# Stepwise changes to a minibinder for a Silicimonas algicola acyltransferase

The target was an acyltransferase from Silicimonas algicola.

Target sequence: MLRSYGAKIGRSVQTYGHFFRGVPHGLELGDGVRIMKGALLSVDNIASSLTIGRDCYINRNTTIDCHVGIHVGERVAIGPNVYIGDFDHGPMAGSGRSMYGRKGEVIIEEDVWIGANATILRGVTIGVGATVGAGSVVTKNVDAGDMVAGNPARRIHDS

Starting binder sequence: DEENTLIDIIIPARDEEDRREAAEAAAFLRENLPPDVTVETFPGPAKEPGEGEPEPVYVVRATRN

Predicted complex (target, then binder):
């Protein structure tokens, strides 16, 4: 059974620098994935799953911080300095409500484009072919084909 | 042979810290990929796509034959 422990890496993957921290069992990289300098993928525990589909491009200094599940589809382009996380950072003072929804799977479907310096928060699903504008903070689901921007991100174009 | 390459981890080759990073990357691949995967480290010039001139690097390559 030891053979079930380890990262799953497809073909023709290329990274600039050591890209991973944490539990390799939960990591899957599809064929042709590119990970640029300074990007960091982390999988917090044995039950967590980080999947990056084929032909994804993860640009410089982007962090994907997986504590539950982050699933990125095929041909997703992620800009530089993006943060994607499936949990809240730190507790909210004096609030039991912060314990609810502190973690939530993130799903980024195929052909999505995420602009530079964007933040994708827990529990968000970004639908097929959507575009997230640079500098956006995405707190809610994004419909397929939509273009969103801002903090918090809002729809900005018809789709 | 690009068809048999699983992953290339490309690390600058400037100083001792970079050499240790390359060794750690190689160990990571050997430890976490199936035993029929070969991991080799070799020098080369390389650059990120669309960037300036190639610079000295270590290429840590995992292949499955």
């Amino acid at each position: 059974m030891l053979r079930s422990y380890g990262a799953k890496i497809g073909r023709s993957v290329q990274t600039y620098g050591h890209f991973f921290r944490g539990v390799p069992h939960g990591l899957e990289l599809g064929d042709g994935v590119r990970i640029m300098k300074g990007a960091l993928l982390s999988v917090d525990n044995i039950a967590s799953s980080l999947t990056i589909g084929r032909d994804c491009y993860i640009n410089r200094n982007t962090t994907i911080d997986c504590h539950v599940g982050i699933h990125v589809g095929e041909r997703v382009a992620i800009g530089p300095n993006v943060y994607i996380g499936d949990f809240d950072h730190g507790p909210m003072a004096g609030s039991g409500r912060s314990m609810y929804g502190r973690k939530g799977e993130v799903i980024i479907e195929e052909d999505v484009w995420i602009g530079a310096n964007a933040t994708i928060l827990r529990g968000v699903t970004i639908g097929v072919g959507a575009t997230v504008g640079a500098g956006s903070v995405v707190t809610k689901n994004v419909d397929a084909g939509d273009m969103v921007a801002g903090n918090p991100a809002r729809r900005i174009h018809d789709s | 042979d690009e068809e048999n390459t699983l992953i290339d981890i490309i690390i600058p080759a400037r100083d001792e810290e970079d050499r240790r990073e390359a060794a750690e990357a190689a160990a990571f691949l050997r430890e976490n990929l199936p035993p029929d995967v070969t991991v080799e480290t070799f020098p080369g010039p390389a650059k990120e796509p669309g960037e300036g001139e190639p610079e000295p690097v270590y290429v840590v390559r995992a292949t499955r034959n």

All structures and outcomes described here are computed predictions, untested by experiment.

## Step 1: I11D/P49F

Introduced into the binder, I11D/P49F lowered the predicted affinity. Ile11, in the binder's first strand, had rested against target Gly17, which Asp11 only grazed. In a binder loop, Phe49 kept proline's contact with target Tyr16 and reached Lys37 and Arg60, but binder Glu21 and Lys47 lost hydrogen bonds. The gains apparently did not cover the losses, and the starting design remained the parent sequence.

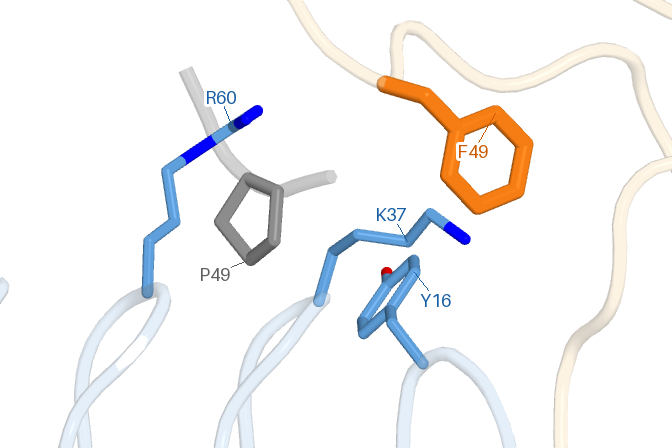
P49F near target Tyr16, Lys37 and Arg60, with the old binder overlaid on the new pose (old side chain gray, new orange, target blue). Throughout, dashed lines are the polar contacts of just the one model drawn; the text counts only contacts that most of the models share.

## Step 2: E21A/E48I

The complex with the binder bearing E21A/E48I was predicted to be looser than with the parent sequence. Ala21, in the binder's helix, could not make glutamate's hydrogen bond to the target His18 backbone. In the loop, Ile48 lay against target Tyr16 and Lys37 but had no charge to pair with Arg60. Either polar loss may have mattered, and neither change was kept.

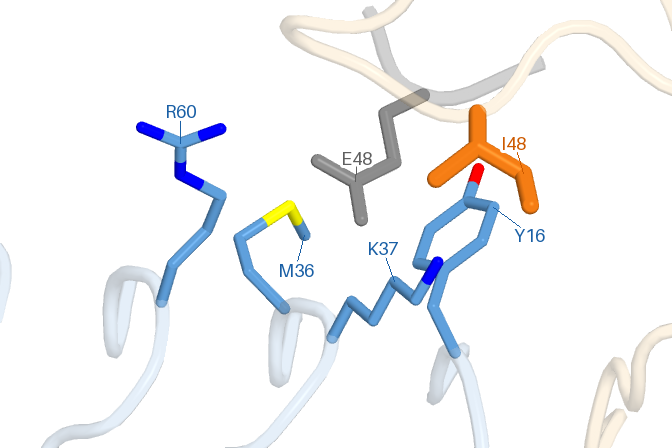
E48I beside target Tyr16, Met36, Lys37 and Arg60.

## Step 3: I7F/K47R

The modelled grip of the I7F/K47R variant loosened greatly, and it was discarded without yielding a reliable pose. Binder Ile7 had nestled among target Ile9, Val13, Thr15 and Phe19, where an aromatic ring may not fit. Binder Lys47 had bonded to target Tyr16 through its backbone, which arginine could also do in principle.

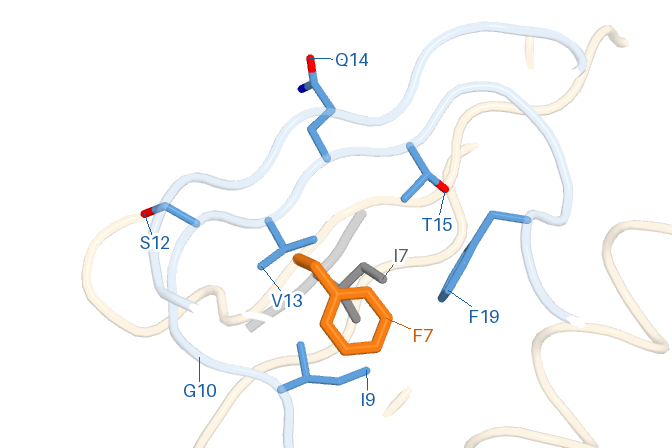
I7F overlaid on the earlier pose, among target Ile9, Val13, Thr15 and Phe19.

## Step 4: I10L/F28M

I10L/F28M severely compromised the predicted affinity and was dropped. The variant could not be placed with confidence, leaving only the old contacts as clues. Binder Ile10 had touched target Gln14 and Tyr16, while Phe28 in the helix had covered target His18, Phe20 and Pro24. Leucine favors strands less than isoleucine does, and methionine lacks a flat ring, so either could have contributed.

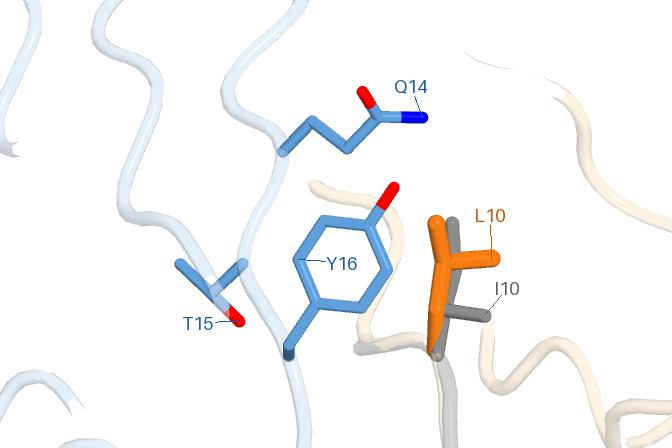
I10L beside target Gln14, Thr15 and Tyr16.

## Step 5: F28M/E48D

With F28M/E48D, the complex was expected to be far looser, and no dependable pose emerged. The binder again lost its ring at position 28, and the shorter Asp48 may have struggled to reach target Arg60. Two rejected pairs now shared F28M, casting suspicion on it without isolating it.

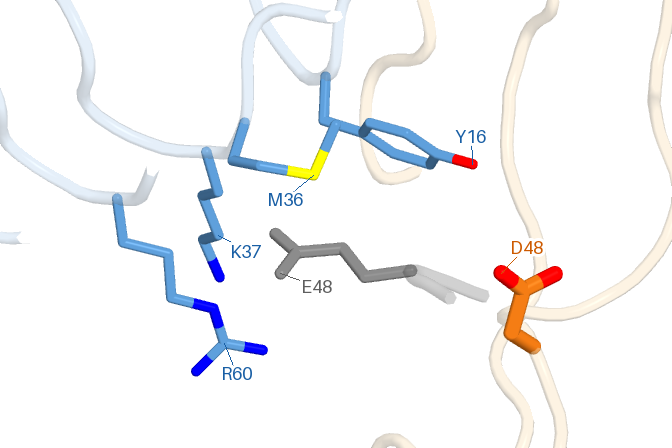
E48D overlaid on the earlier pose, near target Tyr16, Lys37 and Arg60.

## Step 6: L6I/I10V

The computed grip of the L6I/I10V variant weakened sharply, so the parent sequence stood. Both binder positions kept their backbone hydrogen bonds. However, residue 6 shifted from target Arg11 to Ile9, the smaller Val10 lost target Gln14, and binder Lys47 and Glu48 lost hydrogen bonds. Strand pairing alone seemed insufficient.

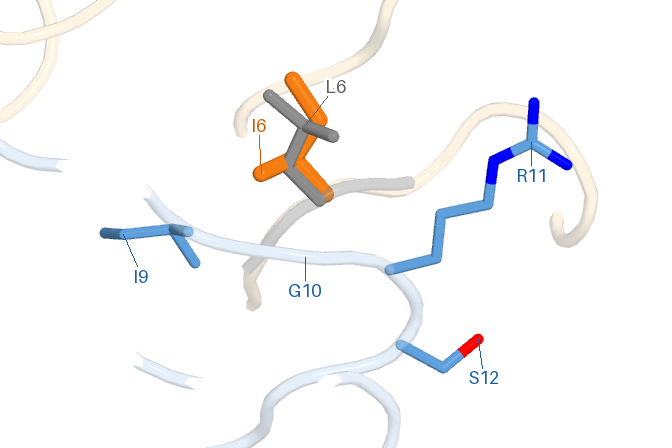
L6I near target Ile9, Gly10, Arg11 and Ser12.

## Step 7: I10F/A25N

Introducing I10F/A25N improved the predicted affinity, and this variant became the parent sequence. Binder Phe10 preserved the backbone bonds and offered target Gln14 and Tyr16 a broad aromatic face. In the helix, Ala25 had scarcely reached target His18, whereas Asn25 lay against it and formed a hydrogen bond. Binder Glu48 and Pro49 also gained contact with target Met36. Either change, or both, could explain the gain.

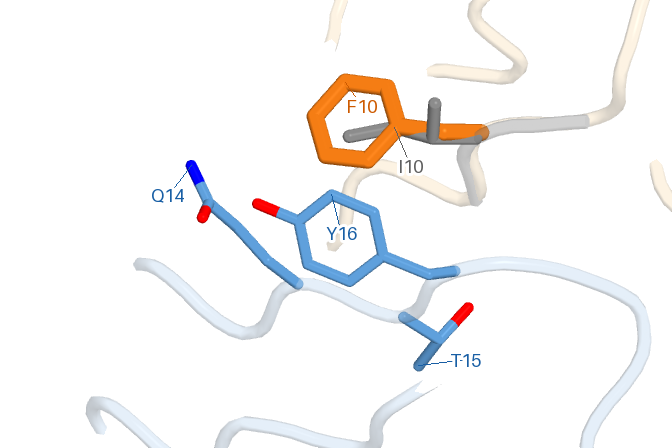
I10F beside target Gln14, Thr15 and Tyr16.

## Step 8: I7L/N25D

The complex bearing I7L/N25D was modelled as looser than with the new parent sequence, and the pair was dropped. Binder Leu7 still met target Val13 and Phe19 but lost Ile9, suggesting a poorer fit. Asp25 retained asparagine's contacts with target His18, although its charge may have carried a cost.

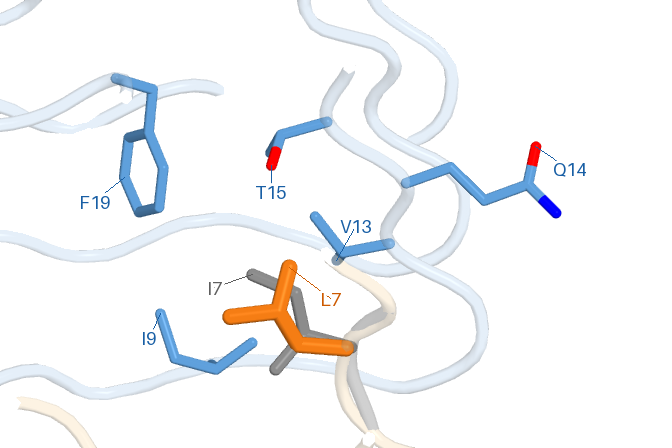
I7L among target Ile9, Val13 and Phe19.

## Step 9: N4T/P45R

The predicted grip of the N4T/P45R variant tightened, and both changes were carried forward. Binder Asn4 had no stable partner, whereas Thr4, a residue well suited to strands, leaned against target Arg11. Position 45, in the second strand, made no lasting target contact before or after, although an indirect contribution remained possible.

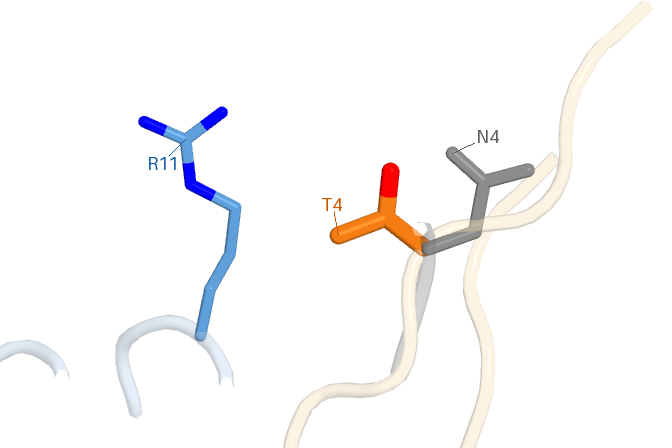
N4T beside target Arg11.

## Step 10: L33R/E48T

L33R/E48T greatly reduced the computed affinity and was rejected. Binder loop residue Leu33 had made a hydrophobic contact with target Ile9, which Arg33 abandoned. Thr48 gave up glutamate's salt bridge to target Arg60 and its packing against Tyr16, Met36 and Lys37. Two separate parts of the interface thus appeared to suffer together.

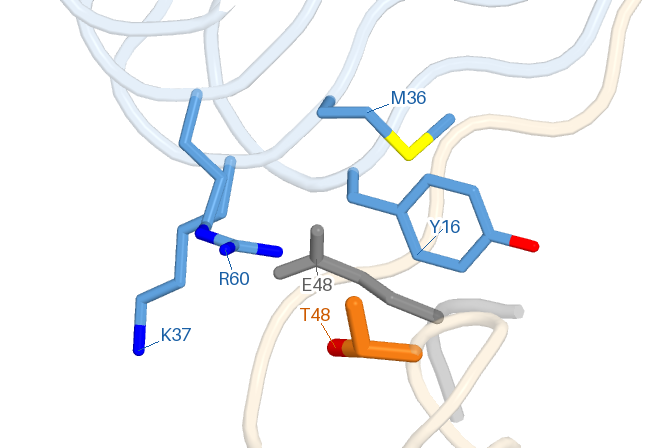
E48T near target Tyr16, Met36, Lys37 and Arg60.

## Step 11: E51Q

The complex bearing E51Q was predicted to be about as tight as with the parent sequence, which was retained. Neutralizing this binder loop residue removed a salt bridge to target Arg60. That bridge seemed dispensable, perhaps because binder Glu48 already paired with the same arginine.

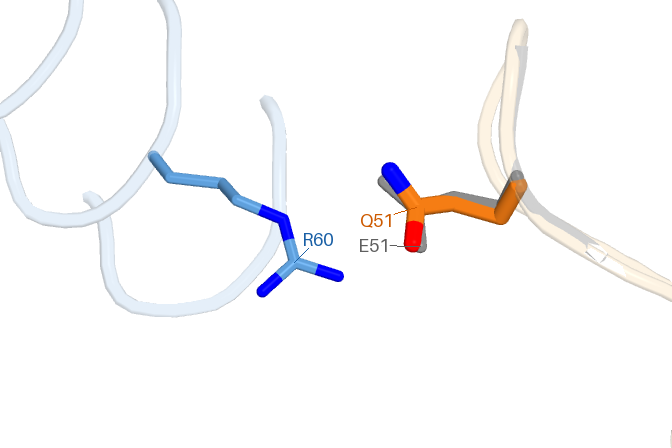
E51Q beside target Arg60.

## Step 12: L6W/E48M

The modelled grip of the L6W/E48M variant slackened drastically, with no trustworthy pose, and the pair was set aside. Tryptophan may have been too bulky where binder Leu6 had met target Arg11, and Met48 could not form a salt bridge with target Arg60.

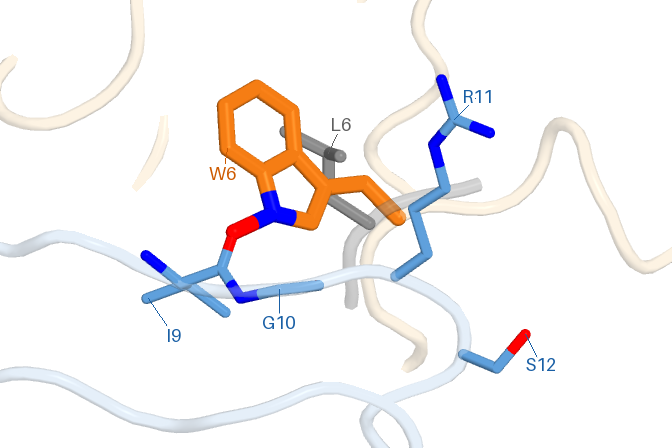
L6W near target Ile9, Gly10, Arg11 and Ser12.

## Step 13: N32I

Introduced alone, N32I raised the predicted affinity and joined the parent sequence. At the end of the binder's helix, Ile32 lost a backbone bond to target Gly6 but kept the one to Ala7, and it packed against Ala7 as well as Pro24. Binder Phe28 also shifted from target Pro24 toward His18 and Phe19. A hydrophobic side chain probably suited this nonpolar patch better than an amide.

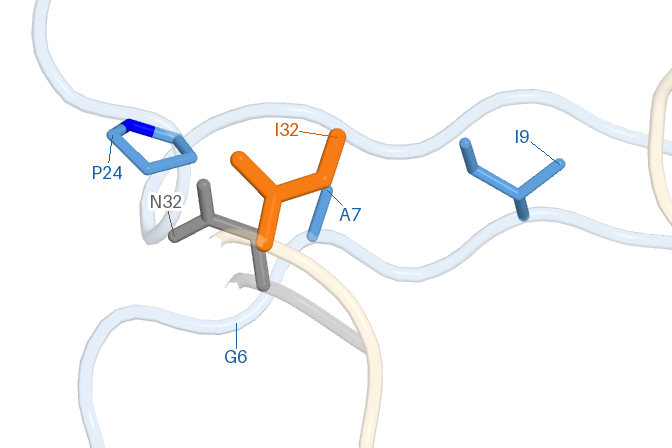
N32I among target Gly6, Ala7, Ile9 and Pro24.

## Step 14: F28W

The computed grip of the F28W variant neither tightened nor loosened appreciably, so the binder kept Phe28. Tryptophan touched the same target residues, His18, Phe19 and Phe20, suggesting room for a larger ring but no reward for it.

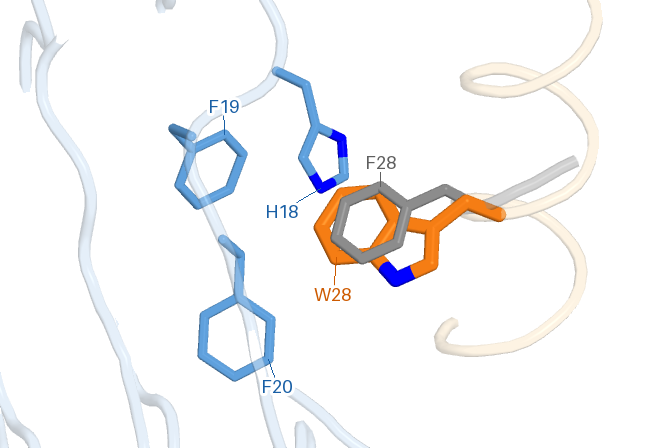
F28W beside target His18, Phe19 and Phe20.

## Step 15: I32E/L33Q

The complex bearing I32E/L33Q was predicted to be much looser, and neither change was kept. Binder Glu32 still touched target Pro24 but lost Ala7. Gln33 formed a hydrogen bond to the target Ala7 backbone while giving up Ile9. The new polar bond was apparently a poor exchange for hydrophobic packing.

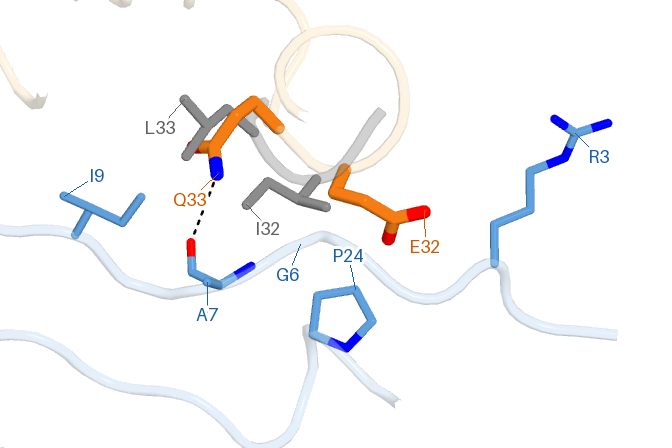
I32E/L33Q near target Ala7, Ile9 and Pro24.

## Step 16: E31Q/I32R

E31Q/I32R cut the expected affinity steeply and was discarded. Binder Arg32 made backbone bonds to target Gly6 and Ala7 but no longer packed against Ala7. Gln31 lost glutamate's glancing contact with target Arg3. Both changes also made the helix more positive near that arginine, which may have added to the penalty.

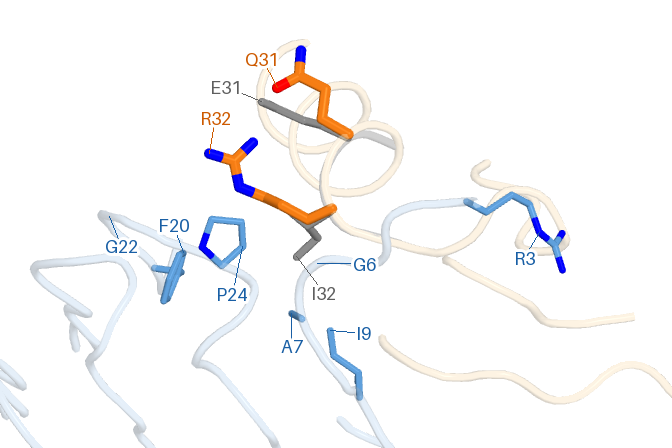
E31Q/I32R near target Arg3, Gly6, Ala7 and Pro24.

## Step 17: F28V

The predicted grip of the F28V variant loosened, and the parent sequence stood. Binder Val28 only brushed target His18 and no longer reached Phe19 or Phe20. Together with F28W, this single change suggested that the position needed a large side chain to span the aromatic patch.

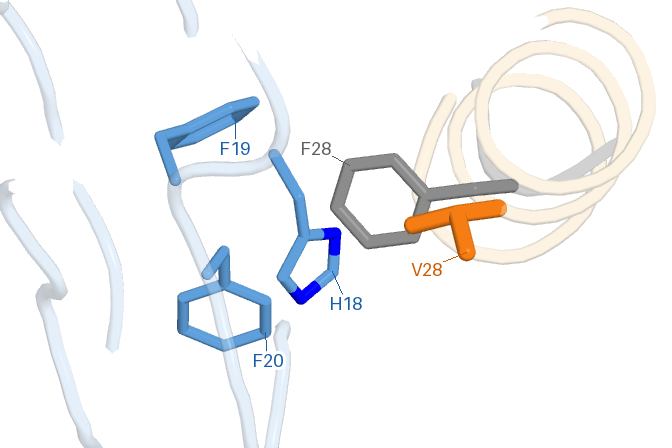
F28V beside target His18, Phe19 and Phe20.

## Step 18: L33I/P35A

With L33I/P35A, the complex was modelled as looser, and the pair was not adopted. Binder Ile33 still touched target Ile9, and Ala35 lost only a marginal contact with target Arg3, so local contacts explained little. More distant losses at binder Ile11, Lys47 and Pro49 hinted that the altered loop had shifted the pose.

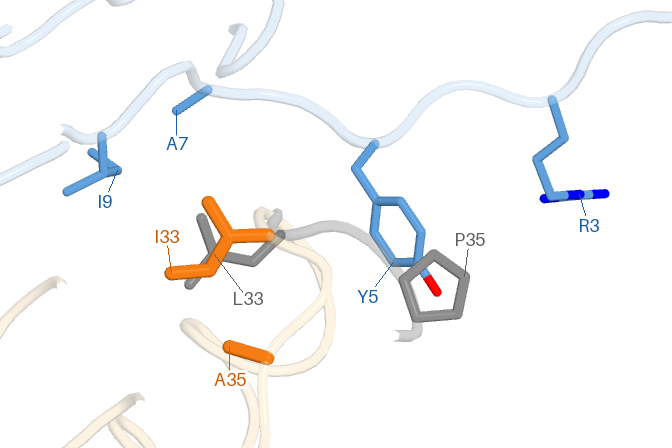
L33I/P35A near target Arg3, Tyr5, Ala7 and Ile9.

## The resulting design

The best design carried N4T/I10F/A25N/N32I/P45R. It was predicted to bind far better than the starting design, with a confidently modelled interface.

Final binder sequence: DEETTLIDIFIPARDEEDRREAAENAAFLREILPPDVTVETFPGRAKEPGEGEPEPVYVVRATRN

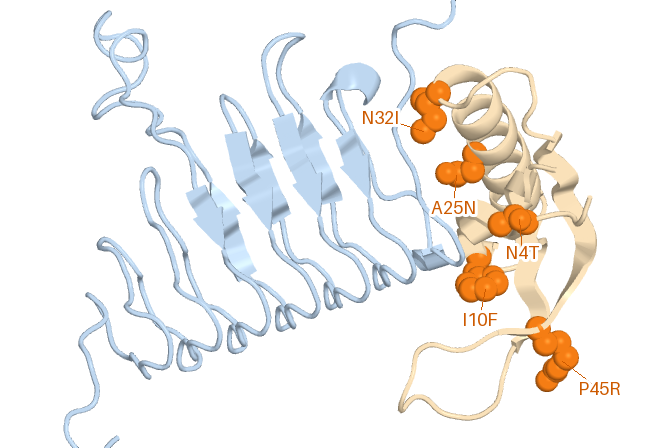
The final complex, with the target pale blue, the binder pale orange and the changed side chains as orange spheres.

## What this target wants from a binder

The predictions favored a binder strand whose backbone paired with the target between Ser12 and Gly17. Along it, the best design placed isoleucine at position 7 in a hydrophobic cluster, an aromatic ring at 10 against target Gln14 and Tyr16, and threonine at 4 beside target Arg11. It also retained Leu6 and Ile11. All these preferences came from paired changes and remained tentative.

The clearest evidence concerned the binder's helix, where the models favored a large aromatic residue at 28, against target His18, Phe19 and Phe20, and hydrophobic isoleucine at 32, against target Ala7 and Pro24. Paired changes further supported a neutral hydrogen-bonding residue at binder position 25, leucine at 33, and glutamate at 48 to meet target Arg60. The charge of binder Glu51 appeared optional.

The predictions argued against shrinking binder residue 28 and, less directly, against reshaping Ile7, putting charged or polar side chains at 32 and 33, or replacing Glu48.